The surface that this nanobody covered on its target, an Hpt domain-containing protein from a Chloroflexota bacterium, was almost entirely helical. It combined a hydrophobic patch of methionine, phenylalanine and leucine with several acidic side chains and a polar stretch of serine, histidine and asparagine.

Target sequence: MTDPIDAAVFAALVEMTGGEIDFVDELVDTYLEDGRNQLDAMRAAVAAEDDRSLGRAAHSLKSGSLNVGAMGLGELCRALEEAARSGSVPDASERVAAIDAGFDGARRELLAEREHRAPR

Starting nanobody, numbered sequentially rather than by an antibody scheme: QVQLVETGGGSVQAGDSLTLSCAASERLALNFELGWYRQVPGKEREPVAALNLLNDRENYADSVEGRFTISRDNAKNTMYLRMSSLKPEDTAVYYCAAIRLRRSRPSEVYWGQGTQVTVSS

The two are predicted to dock like this:
């Protein structure tokens, strides 16, 4: 039970835009581009043992993920953010790898949803 | 039409702290960036801090980094600028802005009325 995207949350996002699909696609593209950048930042922060930078990257990906409906990914990011704030991040590399996998799943579902809607 | 109202300006001494508030008339869409700008008479309005609503990323001008913090309270449709370690050169009219970012269209910008901050040495 780990749907990459919560359908009700995503539907609420679409409704907030008044059903403007171009606008939804712009938000999704922004989320995906920023998410890749935050994953790079997380990996760099782990390598540098920089908990503060790790926490900031986790916070940003968490916020974006919750807005598009990637709730499981958001929870992984929340847990990493809290660990970074406490100054002890056991298994930091393993946590980032799980976030990376969750982001890939969310990306695939978001893009698949877009492709399913697009008339050809 | 989005309306923004700043509060919290005033006169303080160097080294003091001050928090500005910016209340929006409605909940803003996730493609907005919220910002604080400031203007000294005879100069152009300059960016101070910004907050991206989609991902909560913050950006600060070099002159205020480490001293100022932007934040928001979504339940109140309000953003804040907490200013610490204030200096006489921070004296300006501070404006909040909501900027709707668009890929293929010009950005739409909504401004508040401005609030004066004066820092005495």
């Amino acid at each position: 039970m780990t749907d990459p995207i919560d359908a009700a949350v995503f539907a609420a996002l679409v409704e907030m835009t008044g059903g403007e699909i171009d606008f939804v696609d712009e938000l999704v593209d922004t989320y995906l581009e920023d998410g890749r950048n935050q994953l790079d930042a997380m990996r760099a922060a782990v390598a540098a043992e920089d908990d503060r930078s790790l926490g900031r990257a986790a916070h940003s990906l968490k916020s974006g993920s919750l807005n598009v409906g990637a709730m499981g990914l958001g929870e992984l990011c929340r847990a990493l953010e809290e660990a970074a704030r406490s100054g002890s991040v056991p298994d930091a590399s393993e946590r980032v790898a799980a976030i990376d996998a969750g982001f890939d799943g969310a990306r695939r579902e978001l893009l698949a949803e877009r492709e399913h809607r697009a008339p050809r | 039409q989005v309306q923004l109202v700043e509060t919290g300006g005033g006169s303080v001494q160097a080294g003091d702290s001050l928090t500005l508030s910016c209340a929006a008339s409605e909940r803003l869409a996730l493609n907005f960036e919220l910002g604080w700008y400031r203007q000294v008479p005879g100069k152009e309005r300059e960016p101070v801090a910004a907050l991206n609503l989609l991902n909560d990323r913050e950006n600060y001008a070099d002159s205020v980094e480490g001293r100022f913090t932007i934040s928001r309270d979504n339940a109140k449709n309000t953003m804040y600028l907490r200013m610490s370690s204030l200096k006489p050169e921070d004296t300006a009219v501070y404006y909040c802005a909501a900027i709707r970012l668009r890929r293929s269209r010009p950005s739409e910008v909504y401004w508040g009325q401005g609030t004066q901050v004066t820092v005495s040495s």

Every structure and every effect on binding described here came from a model that predicted the complex and scored its interface, not from measurement.

At the start, the binder's CDR1 loop lay against target Phe23, Leu27 and Asn67. CDR2 met target residues including Tyr31, Asp34 and His59, while CDR3 touched target Glu26. Each substitution was made on the current lead, initially this starting design.

Trial 1 changed binder leucine 54 to valine in CDR2, and predicted affinity fell. The leucine had rested against target Thr30 and Tyr31, with a backbone hydrogen bond to Asn67. The model could not place the variant reliably, but a shorter side chain, branched close to the backbone, may have filled that space poorly.

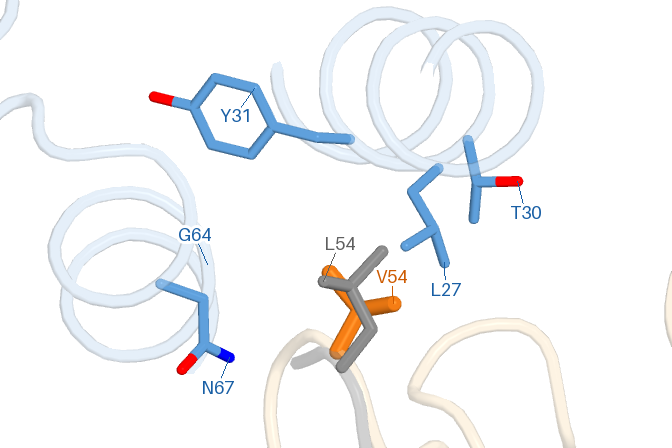
Binder leucine 54 (gray) to valine (orange), with target Leu27, Thr30, Tyr31 and Asn67 in blue. Each close-up shows one of several predicted models, with close polar atoms joined by dashes; a bond that most other predictions lack is treated as absent in the text.

In trial 2, changing binder asparagine 55 to histidine was predicted to impair binding. This CDR2 asparagine had made a hydrogen bond to target Asp34 and a backbone hydrogen bond to Ser60. With histidine, the docking became uncertain, perhaps because the ring was too bulky for that polar site.

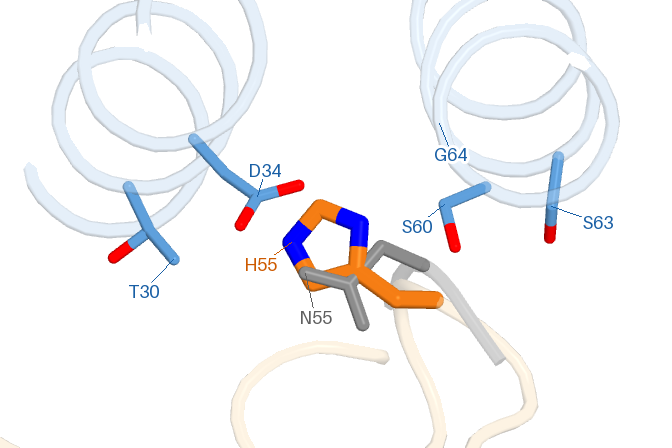
Binder asparagine 55 to histidine, near target Asp34, Ser60 and Ser63.

Trial 3, binder asparagine 31 to tryptophan in CDR1, scored above the starting design. Where asparagine had touched only target Phe23, tryptophan reached Met16, Thr17, Phe23 and Leu27. Its broad ring probably covered this largely hydrophobic patch better than a small amide could. Binder Arg102 also gained a salt bridge to target Asp22, and the variant became the current lead.

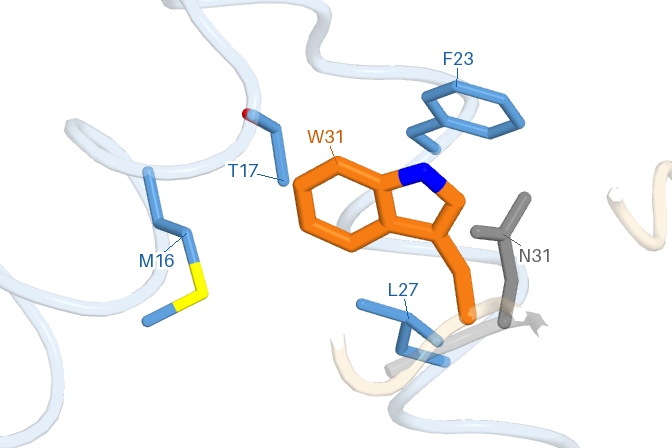
Binder asparagine 31 to tryptophan, with target Met16, Thr17, Phe23 and Leu27.

Trial 4 changed binder leucine 54 to lysine and produced a large predicted loss. No dependable arrangement replaced leucine's contacts with target Thr30, Tyr31 and Asn67. Burying a charge there was probably costly, and together with valine this suggested that both shape and nonpolar character mattered.

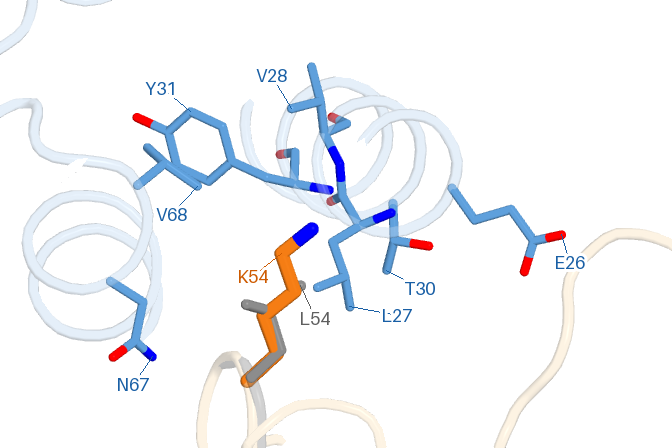
Binder leucine 54 to lysine, overlaid on the earlier design's pose, with target Leu27, Thr30, Tyr31 and Asn67.

When trial 5 changed binder arginine 102 to asparagine in CDR3, predicted binding was essentially unchanged. Asparagine stayed against target Phe23 but gave up arginine's salt bridges to Asp22 and Glu26, suggesting that those charge pairs brought little net benefit. The substitution was not kept.

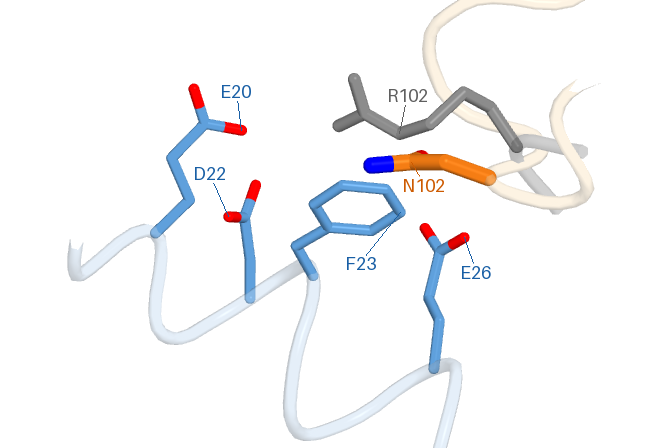
Binder arginine 102 to asparagine, beside target Asp22, Phe23 and Glu26.

Trial 6 took binder aspartate 56 to glutamine in CDR2, and predicted affinity fell sharply. Aspartate had formed a hydrogen bond with target His59, whereas the variant had no trustworthy placement. Either the extra length or the lost negative charge could have spoiled that pairing.

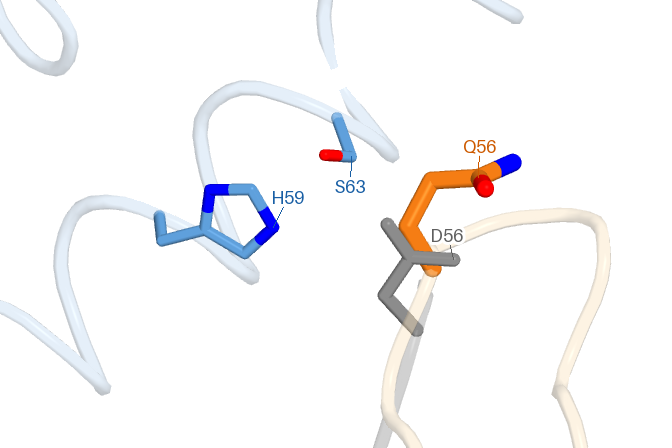
Binder aspartate 56 to glutamine, with target His59 and Ser63.

Trial 7, binder leucine 53 to phenylalanine in CDR2, scored about level with the current lead, which stayed in place. Leucine had only grazed target Asn67, and phenylalanine merely brushed Ser63 and Asn67, so the larger ring apparently found little to grip. Elsewhere, binder Leu54 gained a backbone hydrogen bond to target Ser63, while binder Arg102 lost its salt bridge to target Asp22.

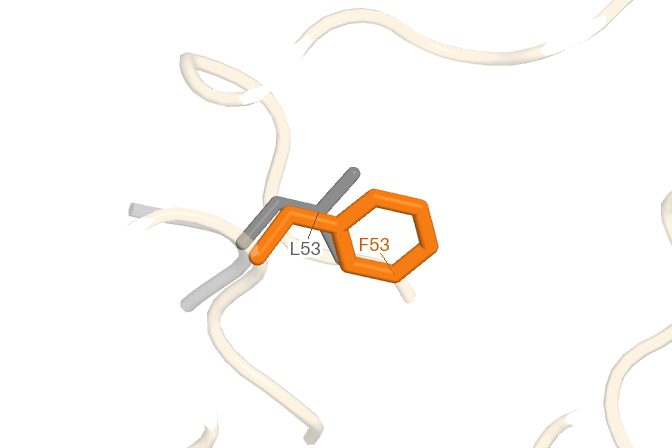
Binder leucine 53 to phenylalanine, with no target residue near enough to be drawn.

In trial 8, changing binder arginine 102 to glycine was predicted to improve binding. The salt bridges to target Asp22 and Glu26 and the packing against Phe23 all disappeared. Binder Asp56 and Ser104 gained packing against target His59 and Asp22, respectively, while binder Leu30 left target Leu27 and binder Arg103 lost a salt bridge to target Glu33.

These contacts did not readily explain the gain. Since asparagine had also removed the charge without benefit, glycine's small size or backbone freedom may have let the loop settle better. This variant became the current lead.

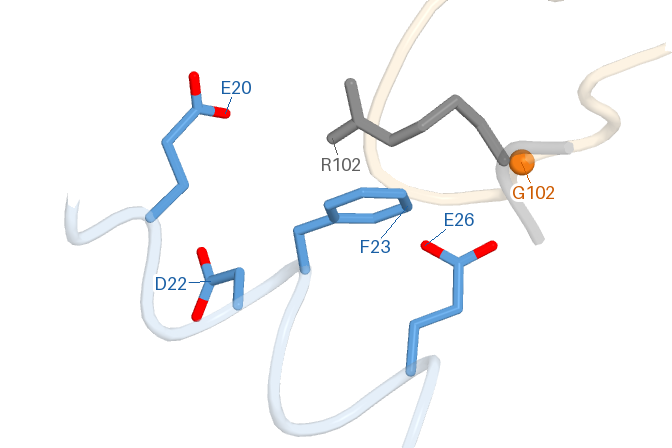
Binder arginine 102 to glycine, beside target Asp22, Phe23 and Glu26.

Trial 9 changed binder arginine 57 to glycine in CDR2 and scored far below the current lead. Arginine had formed a salt bridge with target Asp34 and leaned on Gln38 and Ser60, while glycine held no lasting contact. Binder Asp56 shifted its packing from target His59 to Ser63, adding a hydrogen bond there, and binder Ser104 left target Asp22. This arginine appeared to be an anchor.

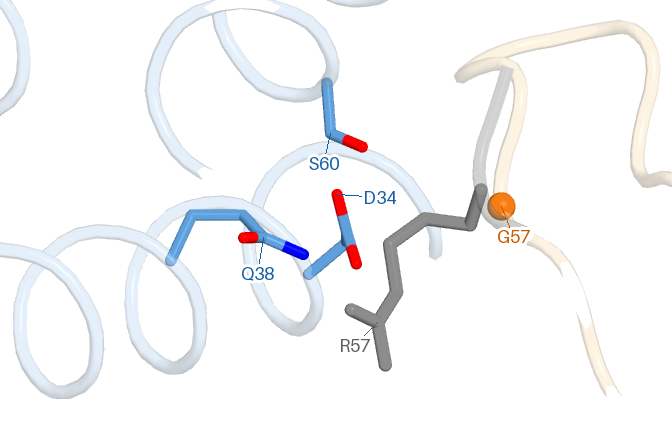
Binder arginine 57 to glycine, with target Asp34, Gln38 and Ser60.

With trial 10, binder arginine 105 to histidine in CDR3, predicted binding was reduced. Contact with target Phe23 survived, but the salt bridge to Glu20 became a hydrogen bond, and binder Ser104 lost its contact with target Asp22. Histidine, shorter and mostly neutral, may have been a poorer fit beside the glutamate.

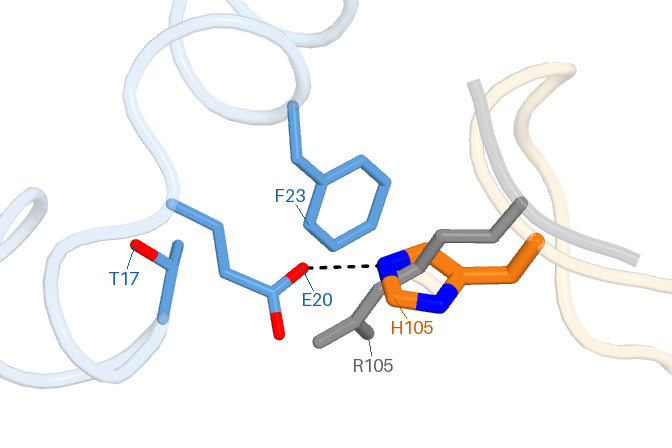
Binder arginine 105 to histidine, near target Thr17, Glu20 and Phe23.

Trial 11 changed binder asparagine 52 to arginine in CDR2, and predicted affinity rose. Asparagine had made no consistent contact, but arginine reached target Thr30 and formed a salt bridge with Asp34. Its length and positive charge seemed to suit that acidic spot, even though binder Leu54 and Ser104 lost packing against target Asn67 and Asp22, respectively. The substitution joined Trp31 and Gly102 in the current lead.

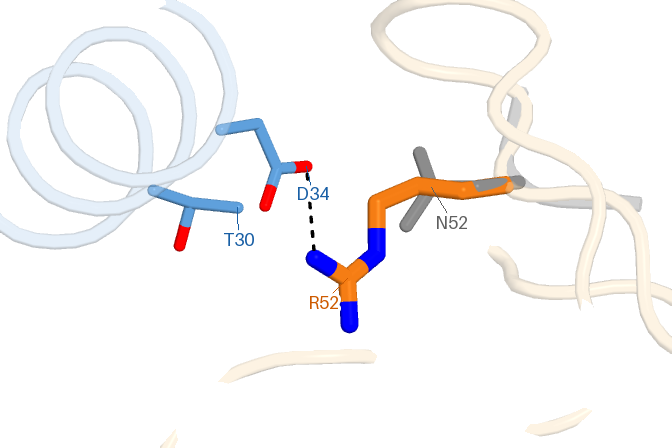
Binder asparagine 52 to arginine, with target Thr30 and Asp34.

Trial 12, binder serine 104 to glycine in CDR3, left predicted affinity about where it was. Serine had hydrogen bonded to target Glu26 through both backbone and side chain, and glycine kept neither bond. Such bonds compete with water, which may explain why they seemed dispensable. Serine was retained.

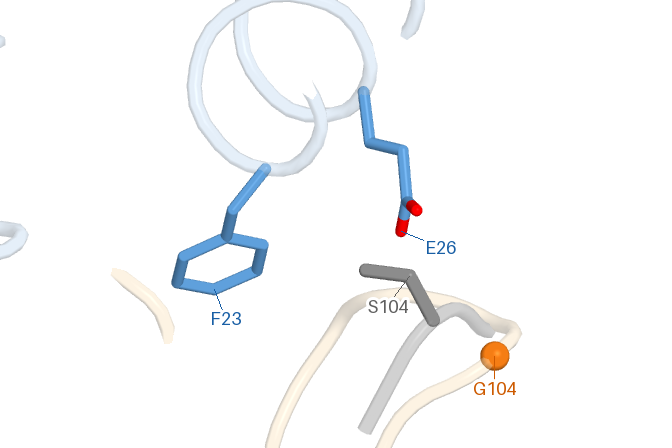
Binder serine 104 to glycine, beside target Phe23 and Glu26.

In trial 13, changing binder tryptophan 31 to tyrosine made no clear difference to predicted binding. Tyrosine covered the same target residues, Met16, Thr17, Phe23 and Leu27, suggesting that either aromatic ring could serve. Binder Ala29 and Leu101 picked up target Met16 and Leu27, respectively, while binder Leu30 lost target Leu13. The current lead kept its tryptophan.

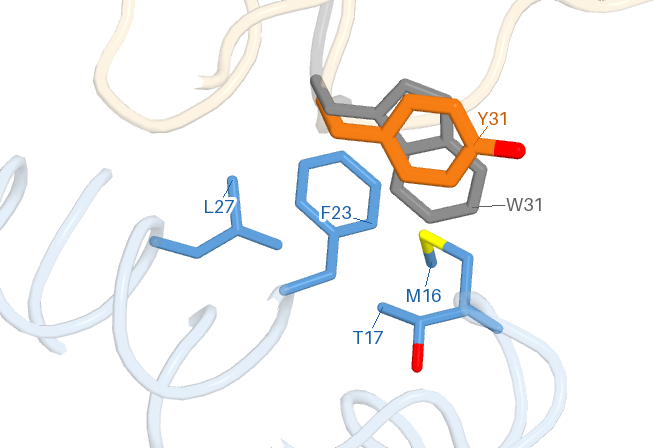
Binder tryptophan 31 to tyrosine, with target Met16, Thr17, Phe23 and Leu27.

Trial 14 changed binder arginine 105 to tyrosine and scored on a par with the current lead, so it was not adopted. Arginine had lain against target Glu20 and formed a salt bridge with it, whereas tyrosine made no persistent contact. Losing that bridge was therefore an incomplete explanation for the histidine result, although histidine had been tested on an earlier lead.

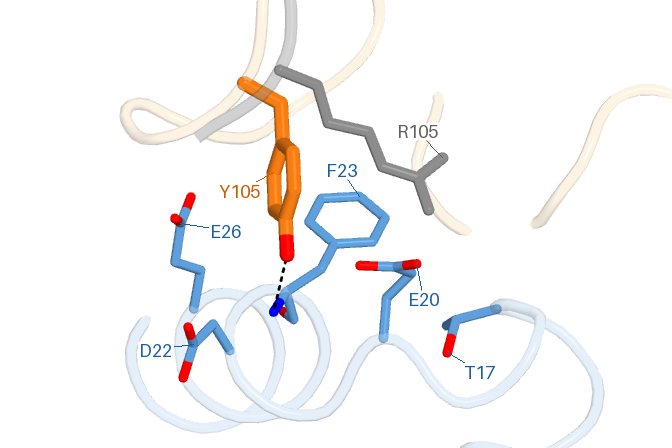
Binder arginine 105 to tyrosine, near target Glu20, Asp22 and Phe23.

Trial 15 took binder arginine 103 to glutamine in CDR3, with predicted binding effectively unchanged. Both residues made a backbone hydrogen bond to target Glu26, an interaction that apparently did not need a charged side chain. Arginine stayed.

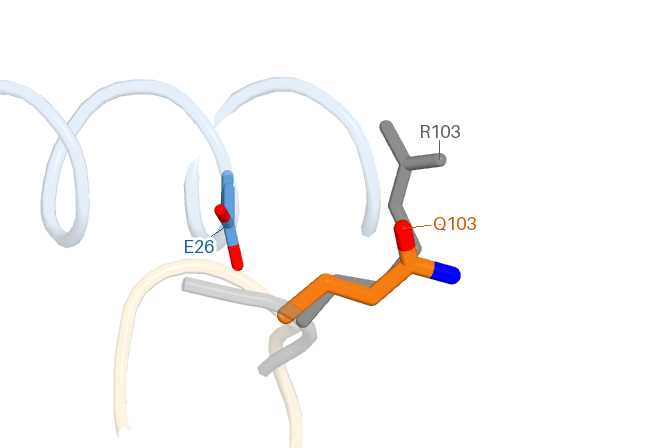
Binder arginine 103 to glutamine, with target Glu26.

The best design overall came from trial 11 and combined asparagine 31 to tryptophan, arginine 102 to glycine and asparagine 52 to arginine. It scored far above the starting nanobody, and its interface was predicted with confidence.

Final sequence: QVQLVETGGGSVQAGDSLTLSCAASERLALWFELGWYRQVPGKEREPVAALRLLNDRENYADSVEGRFTISRDNAKNTMYLRMSSLKPEDTAVYYCAAIRLGRSRPSEVYWGQGTQVTVSS

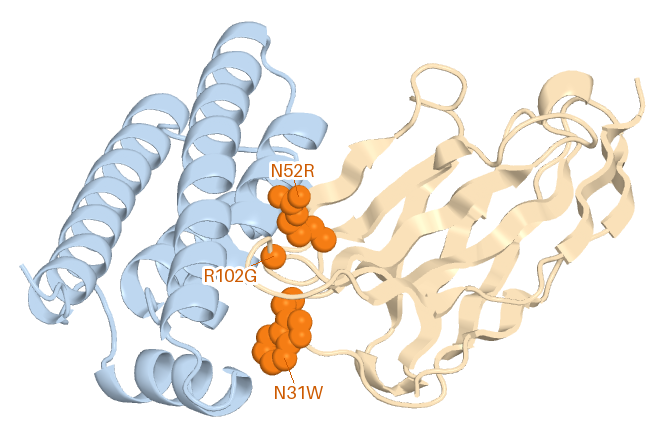
The whole final complex, with the target in pale blue, the binder in pale orange and the side chains that differ from the start as orange spheres.

Against this target, the predictions favored a large aromatic side chain at binder position 31, covering the patch around target Met16, Phe23 and Leu27. In CDR2, they favored arginines at 52 and 57 to pair with target Asp34, leucine at 54 against target Thr30 and Tyr31, and the short polar binder residues Asn55 and Asp56 to hydrogen bond with target Asp34 and His59, respectively. The substitutions to avoid in that loop were valine or lysine at 54, histidine at 55, glutamine at 56 and glycine at 57.

The binder's CDR3 was more forgiving. There the predictions preferred glycine at 102 and disfavored histidine at 105, but tolerated the loss of several polar contacts. Positive charge appeared most useful when it faced target Asp34, and more expendable near target Glu20, Asp22 and Glu26.